Interviewer: The target is a DUF4440 domain-containing protein from Pontibacter, or possibly one domain of it, and the binder is a 64-residue minibinder.

Target sequence: MKKLFLILLLATSVLYTSKAQQTAAPQADVASIEAITAAGLKIISGPKGQQRDMEAFKALFLPNAQMGGVFYKGDSSFVRLTTVENFADRNGPAYAEMGFYENQLALRIERFGKLATAFQTYETRMGSPTGKVEDRGVNTYQLVYDQGRWWIASLLFTPETATQPIPKKYLK

Starting design: MLEEIRKYIKNPEAFEEFLRDYNGIVIIAFILKELGIDDPEEAKEKAKKLREKFGLDPDDLYIR

In silico complex, binder last:
Amino acid sequence: MKKLFLILLLATSVLYTSKAQQTAAPQADVASIEAITAAGLKIISGPKGQQRDMEAFKALFLPNAQMGGVFYKGDSSFVRLTTVENFADRNGPAYAEMGFYENQLALRIERFGKLATAFQTYETRMGSPTGKVEDRGVNTYQLVYDQGRWWIASLLFTPETATQPIPKKYLK
Amino acid sequence: MLEEIRKYIKNPEAFEEFLRDYNGIVIIAFILKELGIDDPEEAKEKAKKLREKFGLDPDDLYIR
Repeated sequence: MKKLFLILLLATSVLYTSKAQQTAAPQADVASIEAITAAGLKIISGPKGQQRDMEAFKALFLPNAQMGGVFYKGDSSFVRLTTVENFADRNGPAYAEMGFYENQLALRIERFGKLATAFQTYETRMGSPTGKVEDRGVNTYQLVYDQGRWWIASLLFTPETATQPIPKKYLK
Repeated sequence: MLEEIRKYIKNPEAFEEFLRDYNGIVIIAFILKELGIDDPEEAKEKAKKLREKFGLDPDDLYIR
């Protein structure tokens, strides 16, 4: 338990401190609309076996924020709404079971003061960050600036379908 | 695998509801874990076959 052991303890302590700070929605992740919409994708993305930091994910959202989407069965559609907590509890373990990656293709922002909306075109992959594109679609955000940071008040999403391709204007 | 999903297996109507109402990523993850499959694409194909057995569209697997 000499100098080497003390150095190892200090290095371990620093690493744990950095991890804990990032888990609590680091300021860099919520400082801008671009940052907070990227942070959500970053948190859920990663290889098989890597536990996603779903506490950090939930920390991006206001209390009682709405999540959900519009989904399709053939030519029919239906709406599914959920809580951020329920989404995190269901999807976090599922992402880790297979490896899951979501990246932004384009982002459009409309802002008026402390209120904003964002329209984010995404694509996803299972298993590998560079393999076959599994899905594409759109995330829509309602955002508020409060307490020195941005918050997600609502995140609704919908996939691209064969009969509803993403228009070229949303790919840039 | 997820404890709450196992109760749907014991009840066919609840399992059909699981296959219909949950997003595709959760369904695929269930197949990977319960059947010990390593390949997400293989698990996706089995999920499609399960949906067909319950009269559901095999292509309605949304990944969110």

What does the site look like?

Designer: It combines a helical stretch of the target, running through R90, E97 and M98, with strands bearing aromatic residues such as F71, Y122 and F157 and the acidic E102 and E134. The binder meets it mainly with its third and fourth helices, the loop before the third, and its C-terminal tail. All structures and binding effects here are computer predictions, not measurements.

Interviewer: The first step changes the binder by L2→F/Y22→W. What happens?

Designer: The pair outperforms the start in silico and is carried forward. L2, in the first helix, has no stable contact, whereas F2 lies against the target's P93 and E97. In the loop, W22 rests on the target's R90 as tyrosine did. Broader rings plausibly cover more surface, though either substitution could be responsible.

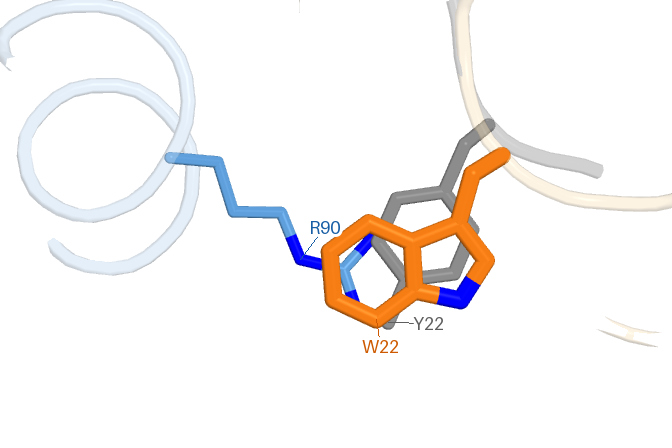
Y22→W beside the target's R90, with the old side chain gray, the new one orange and target residues blue. In every panel, a dashed line is a polar contact in that particular model; the description keeps to bonds found in a majority of the models.

Interviewer: What about F2→I?

Designer: The predicted effect is strongly negative. Isoleucine loses the ring's contacts with the target's P93 and E97, and the binder's M1 comes off R90 and P93. New contacts at the tail don't compensate. A short, branched side chain probably cannot span the gap.

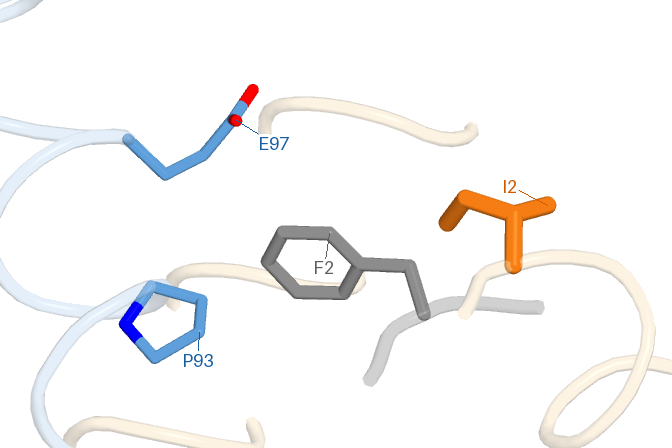
F2→I with the target's P93 and E97.

Interviewer: And M1→W/F2→Y/I28→R/R64→E?

Designer: That underperforms in silico, so the best design so far stands. W1 reaches the target's P93 and E97, but Y2 makes no lasting contact. In the third helix, R28 trades packing on the target's M98 for a salt bridge to E134. At the tail's tip, E64 touches aromatic residues but loses arginine's salt bridge to the target's E102 and hydrogen bonds to Y122 and N139. The blame can't be divided.

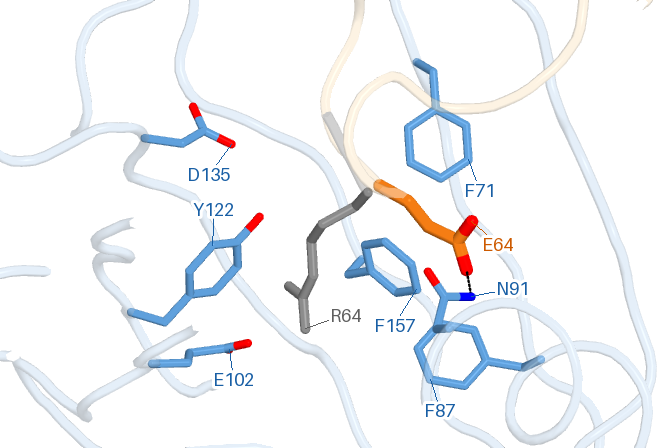
R64→E among target residues including F71, E102, Y122 and F157.

Interviewer: How does D21→T fare?

Designer: It is predicted to destabilize the complex severely, leaving no reliable binding position. D21, in the second helix, forms a backbone hydrogen bond with the target's R80. Threonine could make that too, so the contact doesn't explain the loss. Aspartate may help shape the adjoining loop.

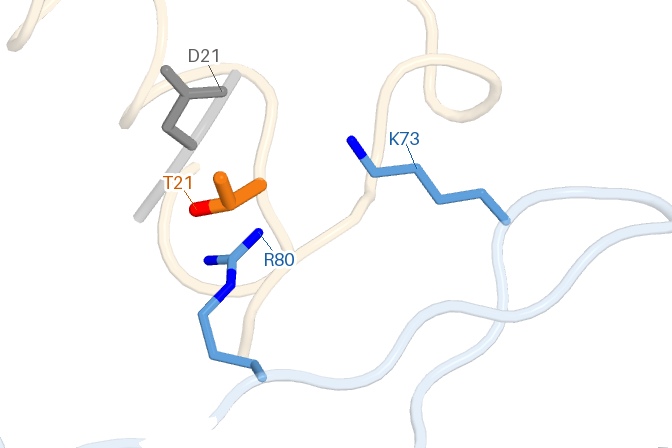
D21→T laid onto the earlier pose, near the target's K73 and R80.

Interviewer: Next is D21→A/E41→M/Y62→D/R64→F.

Designer: This is expected to hurt badly, and the binder's placement becomes uncertain. Besides changing D21, it removes the charges that pair the binder's E41 with the target's K132, and R64 with E102. It also takes away the Y62 ring that sits on the target's F71 and F78. Any of these could contribute.

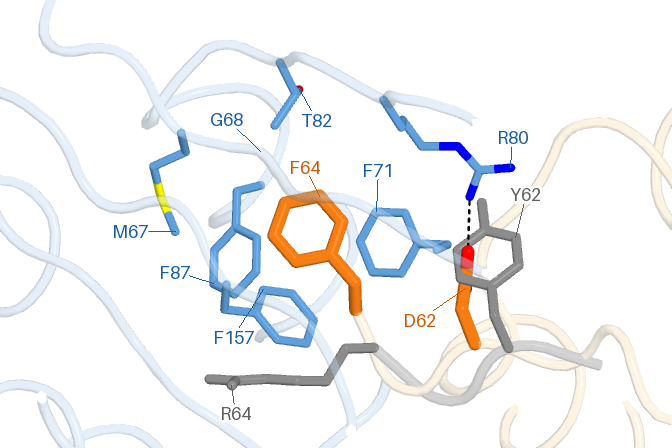
R64→F and Y62→D near target residues including F71, R80 and F157.

Interviewer: What of F2→M/D21→Q/A29→K/Y62→L?

Designer: It underperforms heavily in silico, with no dependable pose. The rings at binder positions 2 and 62 go, and D21 changes again. A29 lies against the target's A94 and E97, where a long lysine might be crowded despite its complementary charge.

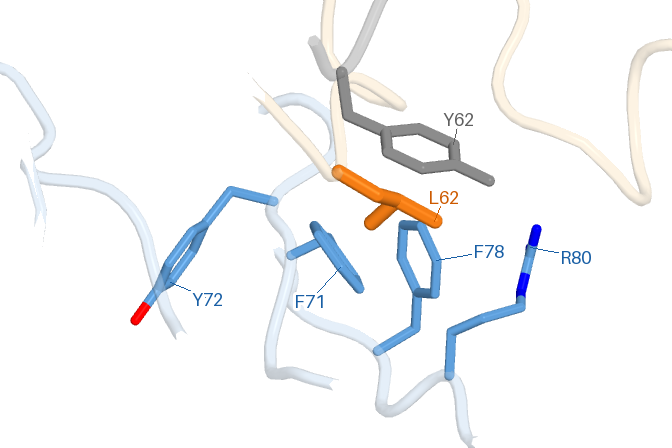
Y62→L laid onto the earlier pose, with the target's F71, F78 and R80.

Interviewer: Then I63→L, in the tail?

Designer: The predicted effect is positive, and this becomes the best design so far. Both side chains lean on the target's E134. The binder's R64 gains packing on F71, while hydrogen bonds from Y62 to the target's R80 and from R64 to Y122 disappear. Leucine may let the tail settle differently, but the contacts offer no clear explanation.

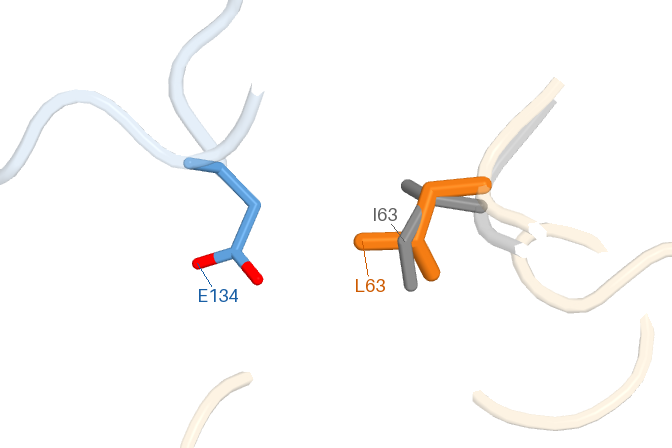
I63→L beside the target's E134.

Interviewer: What does I25→M do?

Designer: It is expected to hurt. In the third helix, either residue nestles against the target's Y95, M98 and F100, though with methionine the binder's P40 loses touch with M98. Isoleucine's stiffer shape may suit this hydrophobic patch better than a flexible chain.

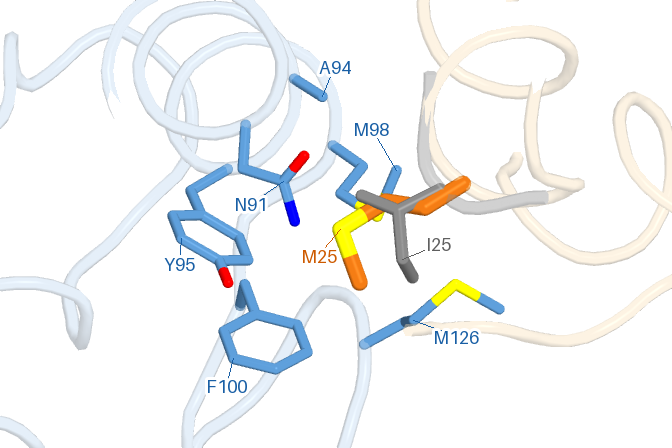
I25→M with target residues including Y95, M98 and F100.

Interviewer: And R64→Y?

Designer: Tyrosine underperforms arginine in silico. It still packs against the target's F71 and F157 and adds a backbone hydrogen bond to N91, but gives up the E102 salt bridge, the N139 hydrogen bond and the Y122 contact. This pocket seems to favor a side chain that can both lie along rings and deliver a positive charge.

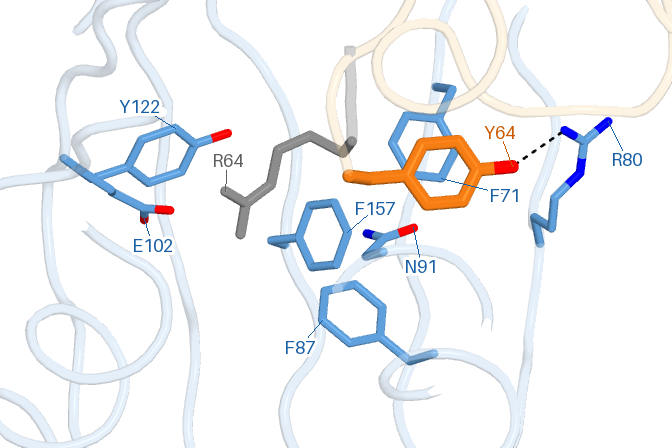
R64→Y among target residues including F71, N91, E102 and F157.

Interviewer: How about D38→E/K44→I/D60→S/R64→A?

Designer: The predicted effect is sharply negative, and no trustworthy arrangement emerges. The binder's D38 only grazes the target's K48, but K44, D60 and R64 form salt bridges with E134, K73 and E102 respectively. Neutralizing all three is a plausible cause, and alanine is also too small to fill arginine's pocket.

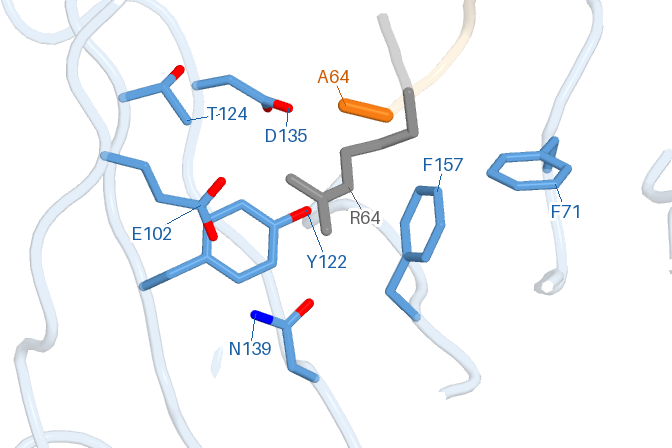
R64→A with target residues including F71, E102, Y122 and N139.

Interviewer: What comes of R20→L/W22→M/N23→T/I37→V?

Designer: Together they are predicted to destabilize the complex greatly, leaving its geometry unresolved. The binder's R20 and I37 hardly meet the target. W22 covers the target's R90 and N23 hydrogen-bonds to N91, so altering that loop is a reasonable suspect, though unproven.

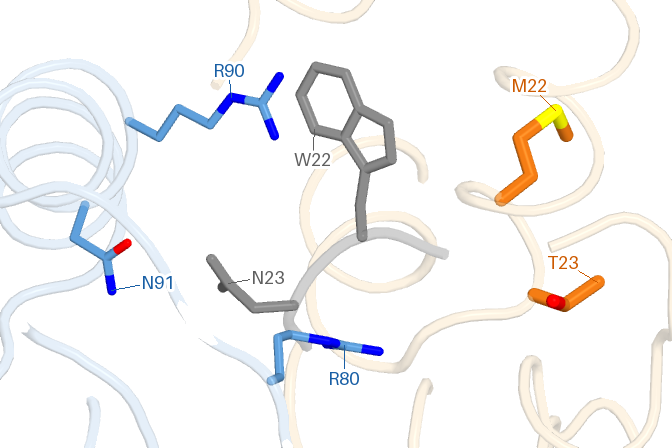
N23→T and W22→M laid onto the earlier pose, by the target's R80, R90 and N91.

Interviewer: And V26→A/I28→L/K33→R/R64→Q?

Designer: These are expected to hurt a great deal, and the binder finds no convincing seat. The first three alter the third helix where it meets the target: V26 at R90, I28 at M98 and M126, and K33 at E97. Glutamine also lacks the charge to pair with the target's E102. Their separate effects are unknown.

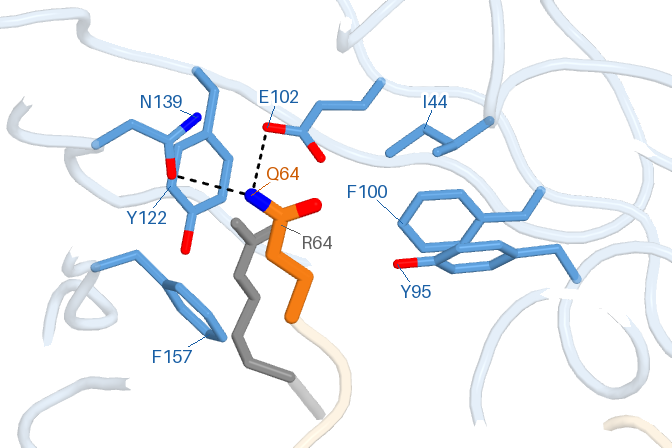
R64→Q among target residues including E102, Y122, N139 and F157.

Interviewer: The next step is F15→L/K33→H/P40→I/R51→K.

Designer: That combination is predicted to stabilize the complex, and all four are kept. H33 preserves lysine's packing on the target's E97 and adds a hydrogen bond. In the fourth helix, I40 covers the target's M98 and M126 as proline did, but leaves G127. Binder positions 15 and 51 have no regular contact before or after. Elsewhere, the binder's D38 gains a salt bridge to K48, and L63 moves from E134 to M126. Hydrophobic packing on the methionines and the new polar bonds may help, but no substitution is isolated.

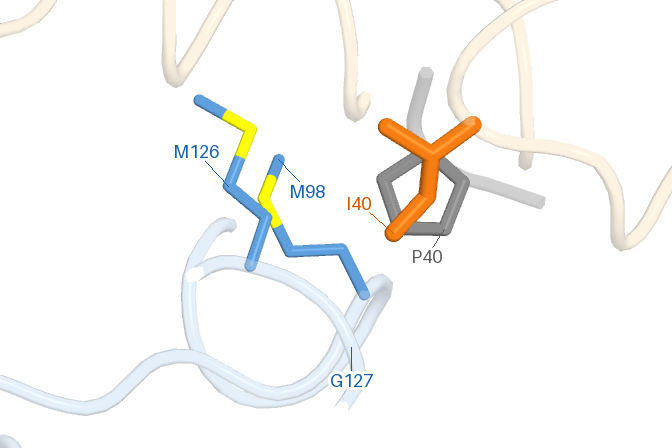
P40→I with the target's M98, M126 and G127.

Interviewer: What about F2→Y/K44→D?

Designer: In silico, it underperforms the best design so far. Y2 still lies on the target's E97 and even hydrogen-bonds to it. D44, however, forfeits lysine's salt bridge to the target's E134, and the binder's E41 loses its bridge to K132. Putting an acid near E134 may be the problem, although tyrosine can't be cleared.

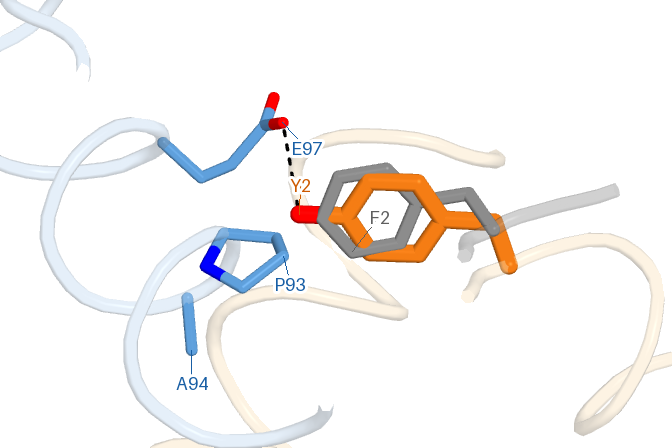
F2→Y with the target's P93, A94 and E97.

Interviewer: And F2→M alone?

Designer: It is expected to hurt considerably. Methionine doesn't hold the ring's contact with the target's E97, and the binder's D38 loses its bridge to K48. As with isoleucine, being hydrophobic appears insufficient here without the flat ring.

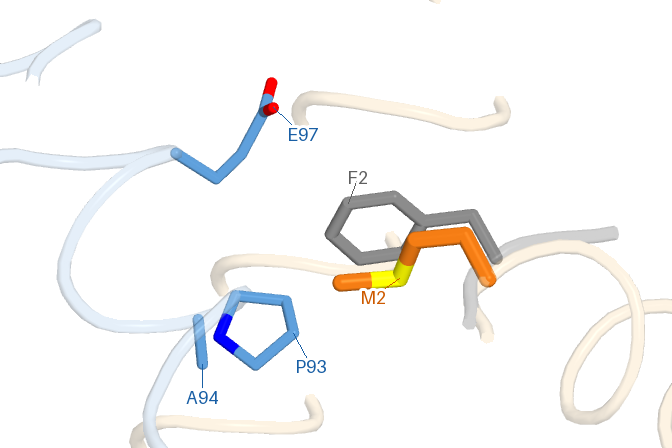
F2→M near the target's P93, A94 and E97.

Interviewer: How does I28→D/L35→M turn out?

Designer: The predicted effect is very negative, with no credible docking. The binder's L35 has no persistent target contact, whereas I28 sits against the target's M98 and M126. Burying a charge against those methionines is the likelier cause, though the two changes come together.

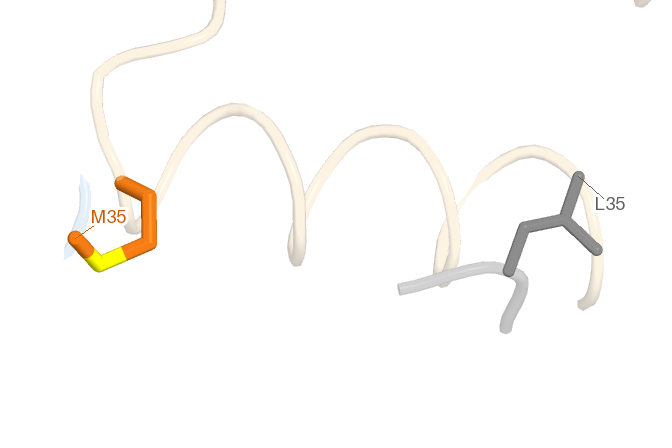
L35→M laid onto the earlier pose, with no target residue close enough to be drawn.

Interviewer: Then E41→D/D60→S/L63→S/R64→T?

Designer: This is predicted to destabilize the complex markedly, and the binder shifts. D41 loses the bridge to the target's K132, S60 merely brushes Y72 and K73, and S63 leaves M126. Of arginine's partners, T64 retains only F71, and the binder's Y62 lifts off F71 and F78. The shorter side chains seem unable to anchor the tail.

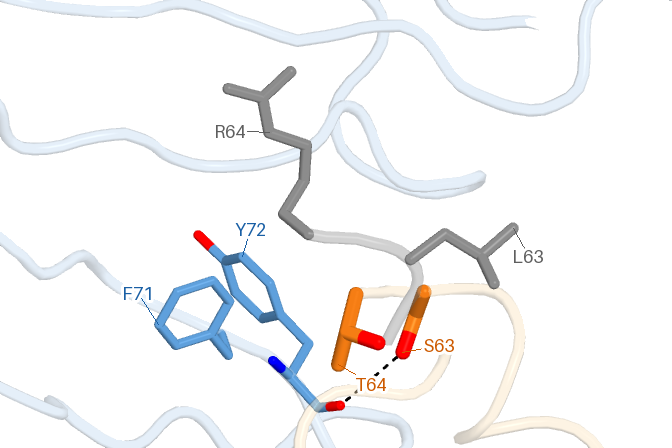
R64→T and L63→S by the target's F71 and Y72, with the old binder laid onto the new pose.

Interviewer: What does I28→V do?

Designer: Valine underperforms in silico. It keeps the target's M98 but no longer reaches M126, and the binder's R64 loses F71. Isoleucine's extra carbon apparently helps it span both methionines.

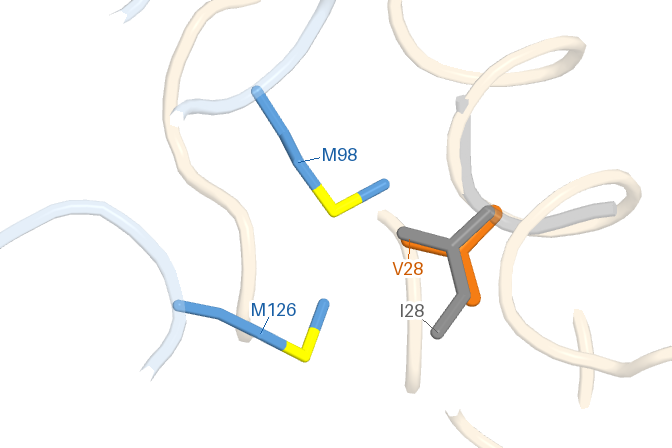
I28→V with the target's M98 and M126.

Interviewer: Which design is best overall?

Designer: The one carrying L2→F/F15→L/Y22→W/K33→H/P40→I/R51→K/I63→L. It far outperforms the start in silico, and its interface is predicted with confidence.

Final design: MFEEIRKYIKNPEALEEFLRDWNGIVIIAFILHELGIDDIEEAKEKAKKLKEKFGLDPDDLYLR

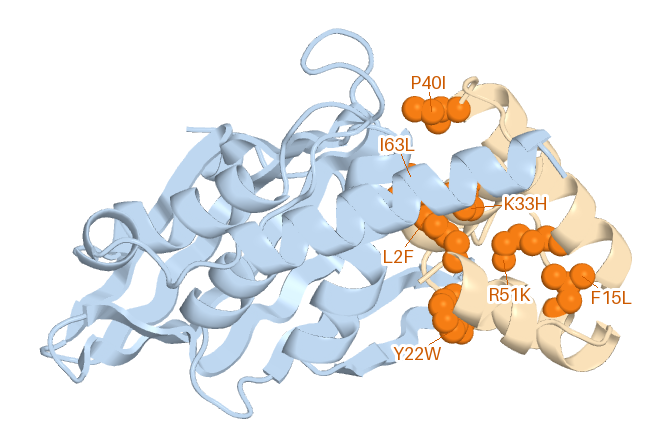
The final complex, with the target pale blue, the binder pale orange and side chains that differ from the start as orange spheres.

Interviewer: So what does this target want from a binder?

Designer: The predictions favor hydrophobic cover over the target's Y95, M98, F100 and M126, supplied by the binder's I25, I28, L32, I40 and L63. Shape matters, with isoleucine preferred to methionine at 25 and to valine at 28, and leucine to isoleucine at 63. They also favor binder F2 against the target's E97, D21 beside R80, and R64 pairing with E102 amid aromatic residues.

With less direct evidence, they support binder W22 on the target's R90, H33 at E97, Y62 on F71 and F78, and the charged E41 and K44 opposite K132 and E134. They argue against aliphatic residues at binder position 2, replacing D21 or R64, shrinking the tail's side chains, and placing a charge against the target's methionines.